# Minibinder interface review: PTS lactose/cellobiose transporter subunit IIA

The target was PTS lactose/cellobiose transporter subunit IIA from Erysipelotrichia, possibly a single domain of it.

Target sequence: MHGLELISFKIINHVGAARDKFIEAIAAAKKNDFPLAEKLLKEGEAQFIIGHRAHTELIQQDVRSESVVMSLLLTHAQDQLMSAEAFKIIASELIDVYKRINNV

Starting minibinder: SPSARRQRIRQRTVEAIEAAIANSDAIPDALQYVQDMIDLVRAIGDPGDRPLLTMLLLARLFLRQLRRERRAAARARQ

Modelled complex:
Amino acid sequence: MHGLELISFKIINHVGAARDKFIEAIAAAKKNDFPLAEKLLKEGEAQFIIGHRAHTELIQQDVRSESVVMSLLLTHAQDQLMSAEAFKIIASELIDVYKRINNV
Amino acid sequence: SPSARRQRIRQRTVEAIEAAIANSDAIPDALQYVQDMIDLVRAIGDPGDRPLLTMLLLARLFLRQLRRERRAAARARQ
Repeated sequence: MHGLELISFKIINHVGAARDKFIEAIAAAKKNDFPLAEKLLKEGEAQFIIGHRAHTELIQQDVRSESVVMSLLLTHAQDQLMSAEAFKIIASELIDVYKRINNV
Repeated sequence: SPSARRQRIRQRTVEAIEAAIANSDAIPDALQYVQDMIDLVRAIGDPGDRPLLTMLLLARLFLRQLRRERRAAARARQ
């Protein structure tokens, strides 16, 4: 029975994709490609929602696991979730900043 | 692109883990894929790959533990 480990790897996959998309959105905004920046932001948000929902469901289950592997997996999934959430906020703010700099 | 490469490796890692959970015969191929990707990520040396490398190291740890569990279960049935 390894459903929790598989869910954790899936969380890492989705929030990793979201984090990458948010960082790419910042890079696109830096180059003044605001349509691409907005597209990448929305793609990242879609991936983030999937990962966040799975993480919420995981936390609502039994957390008395004594497995070292499961503990390390959950820690990495949570740190990547927090990092992706931070980059979501930062990407949105930086897109707004670059728009103001270019009077868009 | 680096992000496309990371996404491909993450997705394939999940698929390999899922296959290994479903069928112990898939564990050797899953371990080989994960090890090959660890070696590749380390050879490239991109700092942006650090979270991916952590995922791969955890996948290897999980698959090794799964293999031990499956071998122990098989011996108990003899």

All structures and binding effects described here were predicted by computation, and none was measured.

## Helix 3 and the target's Leu72 to His76 surface

Step 1, S3D/P51N/L58I, ranked worse than the starting design, which remained the current lead. The variant could not be placed reliably on the target. Originally, binder Ser3 hydrogen-bonded to target Glu24 and lay against Asp20, so an aspartate there may have been repelled. On helix 3, binder Pro51 had met target His76 and Gln80, while Leu58 rested on Leu72, Leu73 and His76. Losing proline's rigidity or changing leucine's branching could also have mattered.

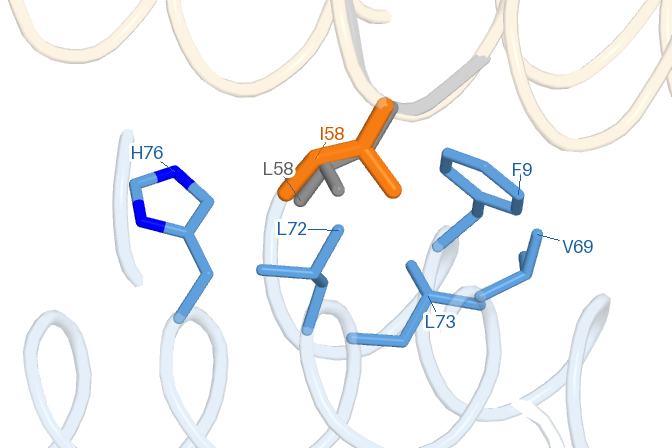
L58I near target Phe9, Val69, Leu72, Leu73 and His76, with the old side chain gray, the new one orange and target residues blue. These views use one predicted model apiece and draw its polar contacts as dashes; some don't hold up in repeat predictions, and the text doesn't count them.

Step 2, T54V/L58Y, was predicted to be strongly beneficial and became the current lead. Binder Val54 sat against target His76 as threonine had, with a methyl in place of the hydroxyl, which plausibly suited the face of the ring. Binder Tyr58 kept target Leu72 and Leu73, left His76 and reached Phe9. Binder Leu61 and Phe62 both lost target Val69. The gain could not be divided between the edits.

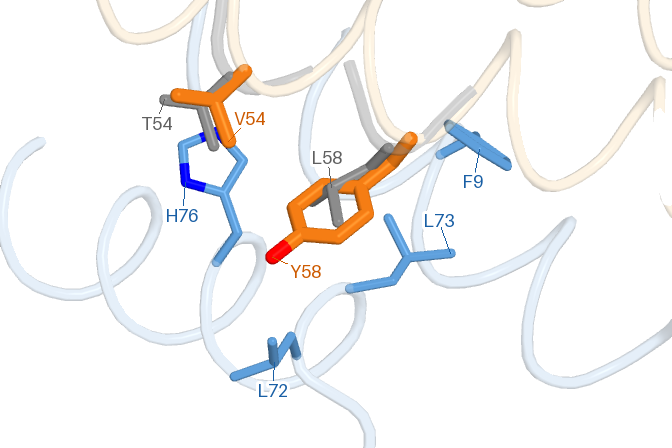
L58Y and T54V with target Phe9, Leu72, Leu73 and His76.

## Helix 1's polar face and the middle of helix 3

Step 3, R10F/P51S, ranked far worse than the current lead. Binder Arg10 had extended past target Asn13, hydrogen-bonded to the Gly16 backbone and formed a salt bridge with Asp20. Phenylalanine settled against target Ile12 and Asn13 but could supply neither polar interaction. Binder Ser51 gained a hydrogen bond to target Gln80, while the backbone hydrogen bond to His76 disappeared. The loss of the arginine's network was a likely cause, though it was not isolated.

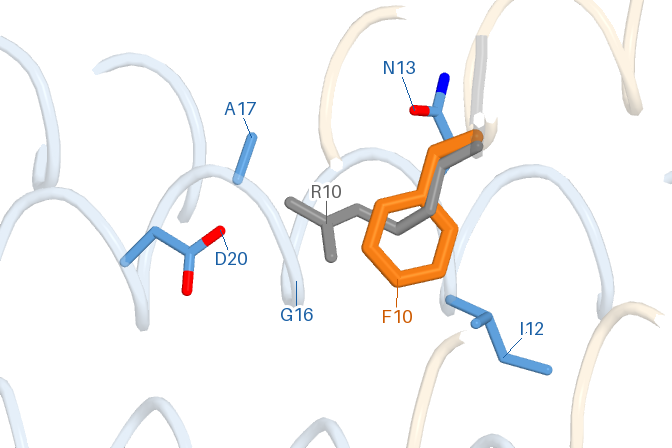
R10F with target Ile12, Asn13, Gly16, Ala17 and Asp20.

Step 4, Q11T/M37R/Y58L, was expected to hurt substantially and was dropped. Binder Gln11 had hydrogen-bonded to target Asn13, which the shorter threonine only grazed. Binder position 37, on helix 2, had no consistent target contact with either residue, so any effect there was probably indirect, perhaps through the fold. Binder Leu58 recovered target His76 while keeping Phe9, Leu72 and Leu73, and Leu61 returned to Val69.

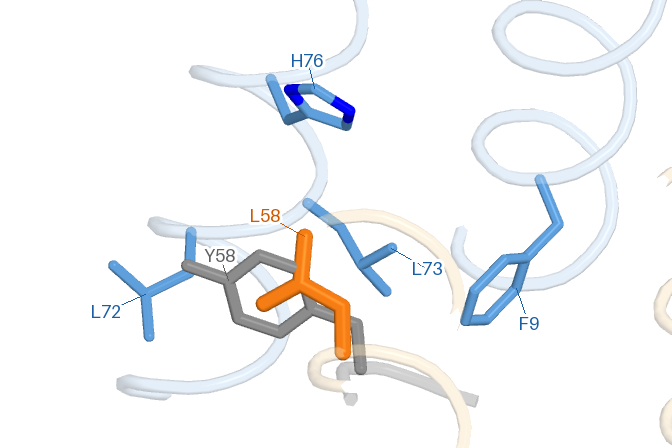
Y58L with target Phe9, Leu72, Leu73 and His76.

Step 5, Y58L/Q65E, ranked better and was adopted as the current lead. Binder Leu58 again spanned target Phe9, Leu72, Leu73 and His76. Binder Glu65 leaned on target Val69, where glutamine had made no lasting contact, and Leu61 and Phe62 regained that valine too. Binder Ile21 lost target Leu6.

Because Y58L appeared in both steps, the setback in step 4 more probably came from Q11T or M37R. Tyrosine was also evidently unnecessary for improving on the start, since the current lead now differed from it only by T54V/Q65E.

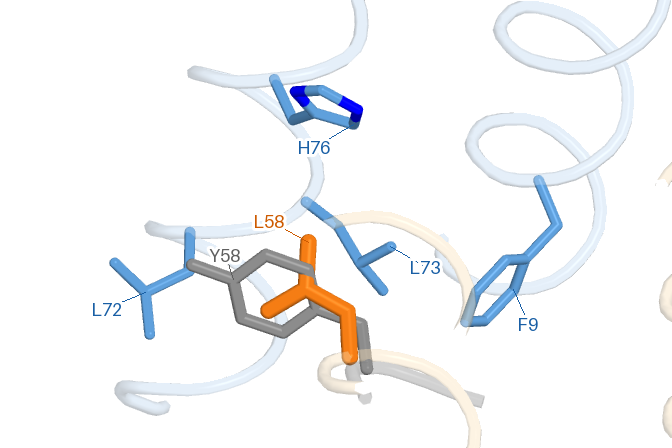
Y58L beside target Phe9, Leu72, Leu73 and His76.

Step 6, R10K/I17M/I21Y, was predicted to be severely deleterious, and the current lead stood. No trustworthy binding arrangement emerged. Lysine preserved the charge of binder Arg10, but its shorter reach and single amino group may have served target Asp20 less well. Binder Ile17 had rested on target Phe9 and Ile21 on His2, so a flexible methionine and a bulky tyrosine could also have disturbed the fit.

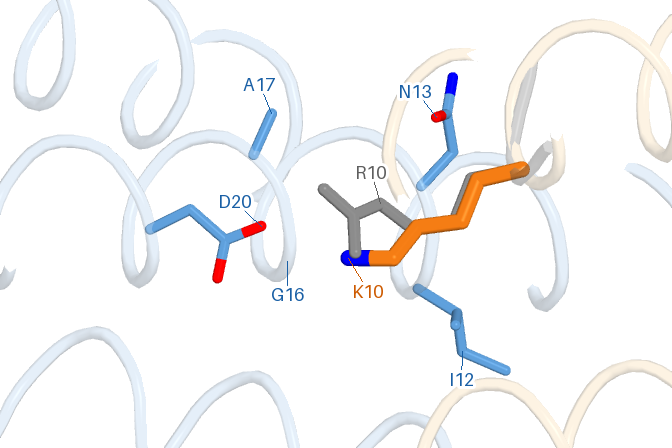
R10K with target Ile12, Asn13, Gly16, Ala17 and Asp20.

## The edges of the interface

For step 7, E18V/L66F, the ranking was far worse, and neither edit was kept. Binder Val18 still touched target Leu6, and Phe66 still touched His2, although binder Ile21 lost that histidine. These modest changes did not explain so large a drop. Possibly valine, which is less suited to helices, was a poor substitute for a carboxylate near target Lys10, or the new ring crowded the histidine.

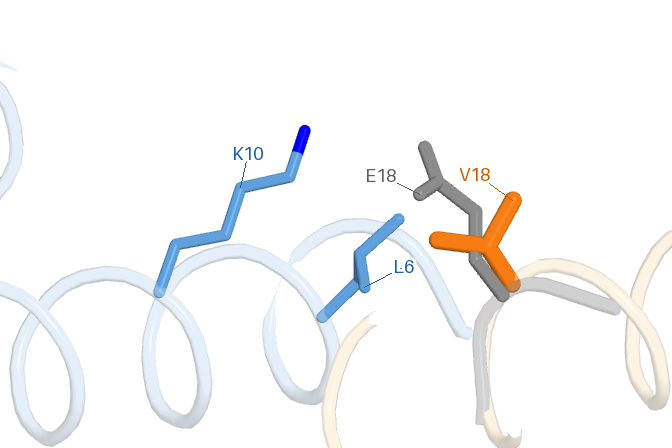
E18V with target Leu6 and Lys10.

Step 8, R6Y/E15D/L61E, was expected to help, and all three edits entered the current lead. The contacts gave no clear reason. Binder Tyr6 only brushed target Asp20, with which arginine had formed a salt bridge. Binder Glu61 scarcely reached target Val69, Phe62 lost it, and position 15 had no regular target partner before or after. The edits made the arginine-rich binder less positive, which may have eased repulsion within its own helices.

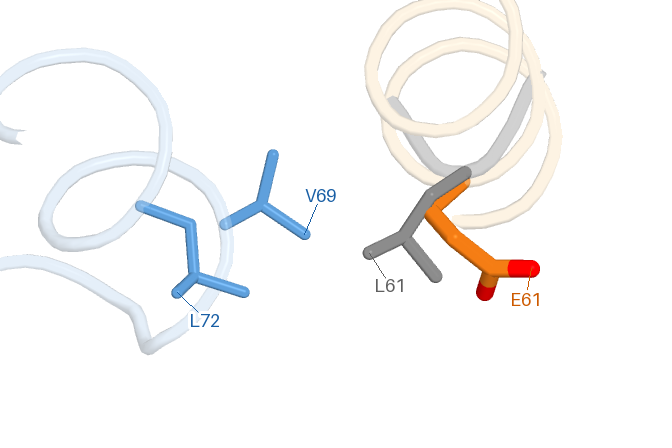
L61E with target Val69 and Leu72.

Step 9, Y6R/G48A, ranked worse, leaving the current lead unchanged. Binder Arg6 restored the salt bridge to target Asp20, but Ser3 stopped leaning on target Glu24 and Leu58 lost His76. Binder position 48 stayed clear of the target, although replacing a glycine at the start of helix 3 might have strained the backbone. Whichever edit was responsible, recovering the salt bridge was not enough to improve the design.

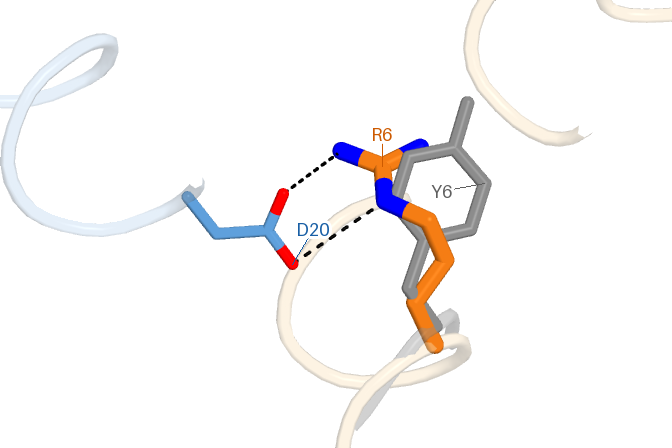
Y6R with target Asp20.

Step 10, L66Q/E69S, was predicted to be highly deleterious and was set aside. In the current lead, binder Leu66 lay against target His2 while binder Glu69 hydrogen-bonded to it. Gln66 kept the contact and formed its own hydrogen bond, whereas Ser69 fell out of reach. Binder Ser3 and Leu58 also lost their packing against target Glu24 and His76, respectively. A neutral amide apparently could not replace the pairing of a nonpolar side chain with a carboxylate.

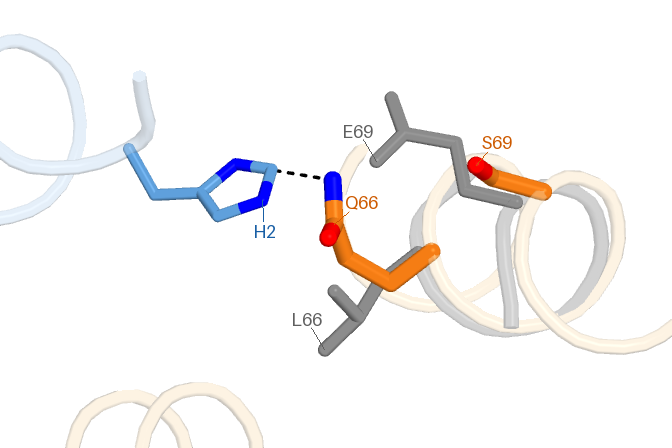
L66Q and E69S with target His2.

## The target's Phe9 face and its surroundings

Step 11, R10N/V14L/F62L, ranked far worse than the current lead and yielded no dependable model of the complex. Asparagine was probably too short to bridge target Gly16 and Asp20 as binder Arg10 had. Binder Val14 had fitted among target Phe9, Lys10 and Asn13, where leucine may have been too large. Binder Phe62 had covered target His2, Glu5 and Phe9 with a broad ring that leucine lacked. Any of these edits could have been costly.

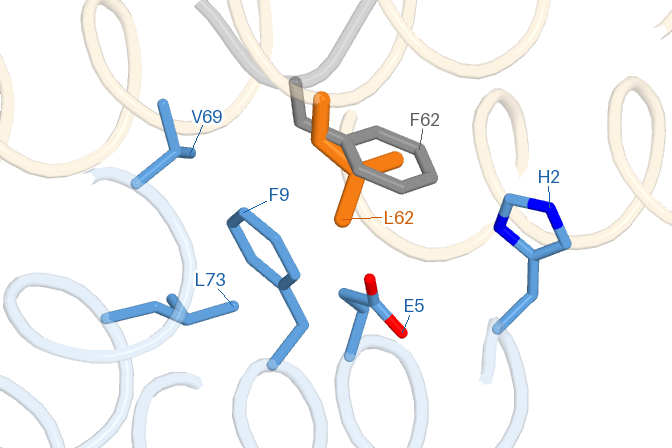
F62L with target His2, Glu5, Phe9, Val69 and Leu73.

Step 12, I21D/R70F, was expected to hurt badly and was not carried forward. Its position on the target was uncertain. Binder Ile21 had made nonpolar contact with target His2 and Leu6, and a short, charged aspartate would have been costly to shield from water there. Binder Arg70 had no persistent target contact, so phenylalanine may simply have added exposed hydrophobic surface.

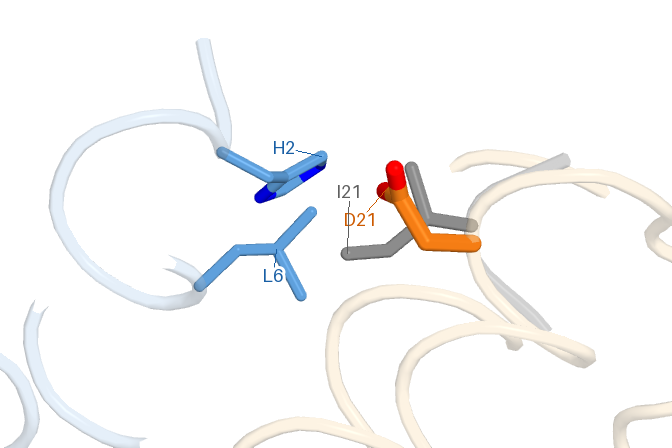
I21D with target His2 and Leu6.

The prediction for step 13, R10Y/E18D/L58D, was also strongly deleterious, so the current lead was retained. No convincing complex was obtained. Aspartate at binder position 58 would have put a charge among target Phe9, Leu72 and Leu73. Tyrosine removed the positive charge that binder Arg10 offered target Asp20. Binder Glu18, in the current lead, both touched target Leu6 and formed a salt bridge with Lys10, a reach that aspartate may have lacked.

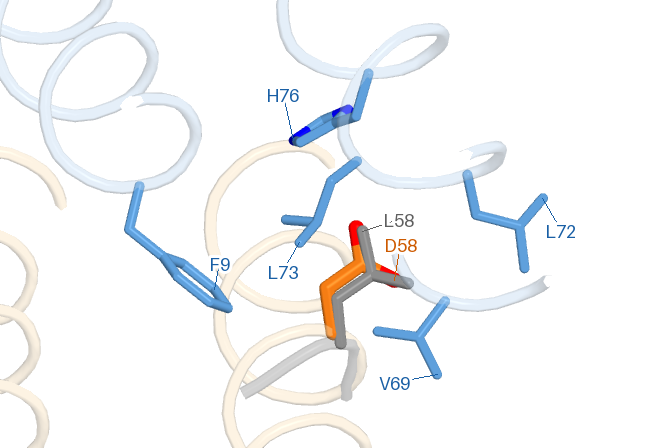
L58D, with the variant laid onto the earlier design's pose, near target Phe9, Val69, Leu72, Leu73 and His76.

Step 14, V14T/L58F/E69D, ranked far worse and was discarded, again without a reliable placement. Threonine resembled binder Val14 in shape but brought a hydroxyl toward target Phe9. Aspartate shortened binder Glu69, possibly pulling its carboxylate away from target His2. Phenylalanine enlarged binder Leu58, but tyrosine had been accommodated there in step 2, so ring size alone was an unconvincing explanation.

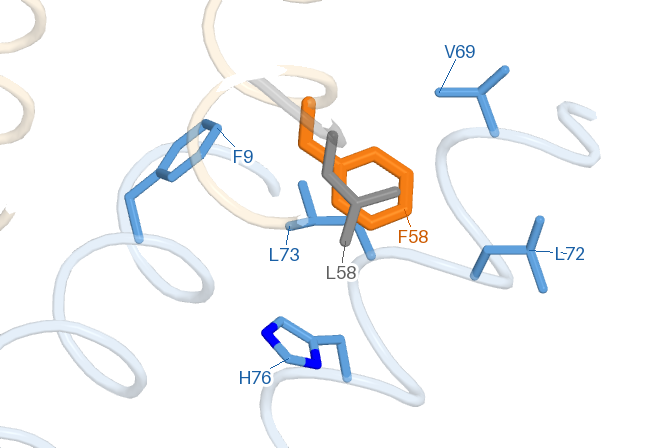
L58F with target Phe9, Val69, Leu72, Leu73 and His76.

## Around the target's His2 and Leu6

Step 15, I21L/F62Y, was predicted to be deleterious and did not replace the current lead. Binder Leu21 kept target His2 and Leu6. Binder Tyr62 kept target His2, Glu5 and Phe9 and added a hydrogen bond to the histidine. Elsewhere, binder Gln7 gained target Ala17, while Ser3 no longer lay against Glu24. The contacts did not account for the decline, though partly burying a hydroxyl may have cost more than its hydrogen bond returned.

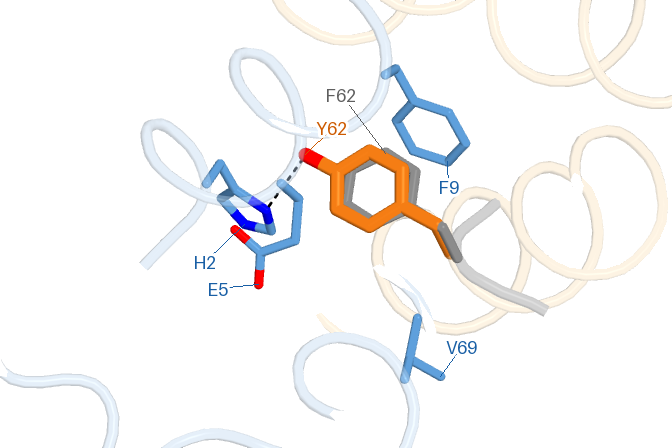
F62Y with target His2, Glu5, Phe9 and Val69.

Step 16, S3K/E18Y, ranked far worse, and the current lead stayed in place. The variant's binding geometry was unresolved. Lysine might have seemed a good match for target Asp20 and Glu24, but it replaced the small binder Ser3, which had fitted closely and hydrogen-bonded to Glu24. Tyrosine at binder position 18 removed the charge that had paired with target Lys10 and added bulk beside Leu6. Either change could have upset helix 1's fit.

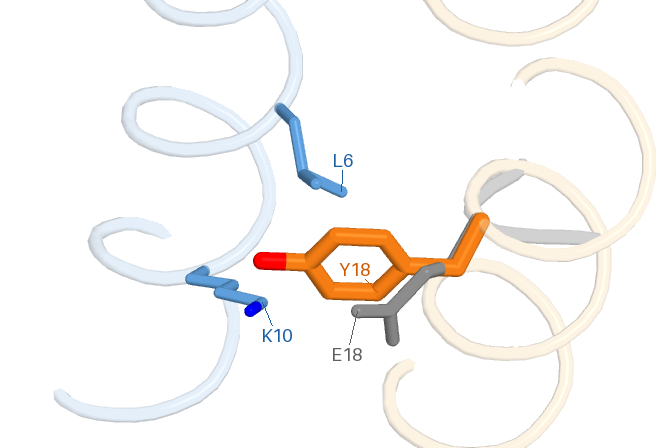
E18Y, with the variant laid onto the earlier design's pose, near target Leu6 and Lys10.

Step 17, E61A/L66Y/E69Q, was expected to hurt greatly and was not kept. The contacts offered little explanation: binder Ala61 remained marginal at target Val69, Tyr66 still lay against His2, and Gln69 still hydrogen-bonded to it. Removing two negative charges may have mattered, as may the ring at binder position 66, a feature shared with step 7.

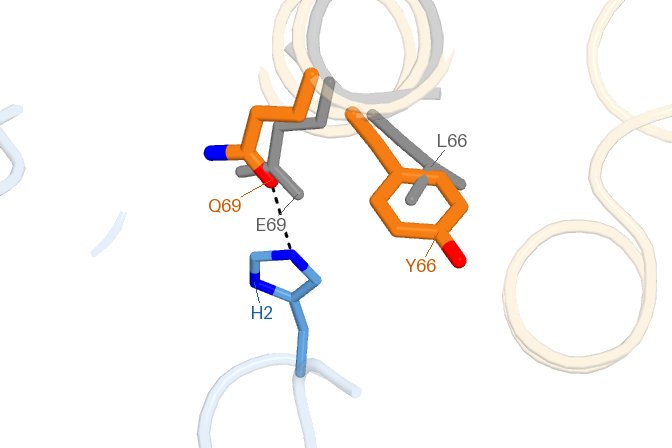
L66Y and E69Q with target His2.

## The whole complex

The best design overall came from step 8 and carried R6Y/E15D/T54V/L61E/Q65E relative to the start. It ranked far better than the starting design, and its interface was predicted with confidence.

Final minibinder: SPSARYQRIRQRTVDAIEAAIANSDAIPDALQYVQDMIDLVRAIGDPGDRPLLVMLLLAREFLRELRRERRAAARARQ

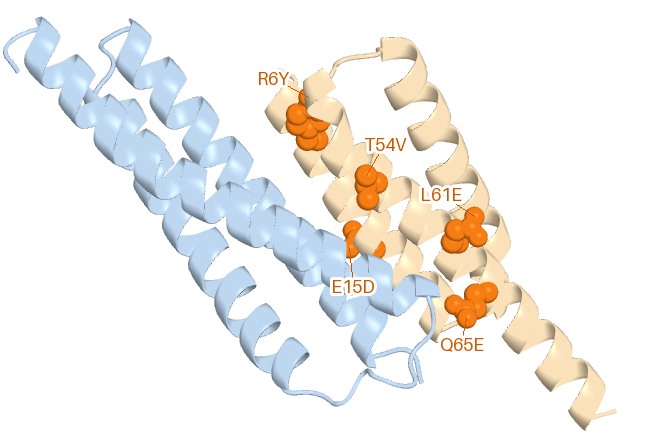
The whole final complex, with the target pale blue, the binder pale orange and side chains that differ from the start as orange spheres.

## What this target wants from a binder

The predictions favored a nonpolar center around target Phe9, supplied by binder Val14, Ile17, Met55, Leu58, Ala59 and Phe62. Leu58 extended this surface to target Leu72, Leu73 and His76, with Val54 and Pro51 also meeting that histidine. At the other end, the preferred design surrounded target His2 with Ile21, Phe62, Leu66 and the carboxylate of Glu69.

Along helix 1, the predictions favored polar side chains of matching reach: small Ser3 for target Glu24, Gln7 and Gln11 for Asn13, Arg10 for Gly16 and Asp20, and Glu18 for Lys10. Every variant replacing binder Arg10 ranked far worse, whereas the salt bridge from binder position 6 appeared dispensable. Acidic residues at binder positions 15, 61 and 65 accompanied gains despite little target contact in the final model.

The predictions argued against replacing binder Arg10, Glu18 or Glu69, putting charge at positions 3, 21 or 58, and placing a ring at position 66. An added hydrogen bond was no assurance of a better ranking. Because every step combined edits, these preferences remained inferences about individual positions.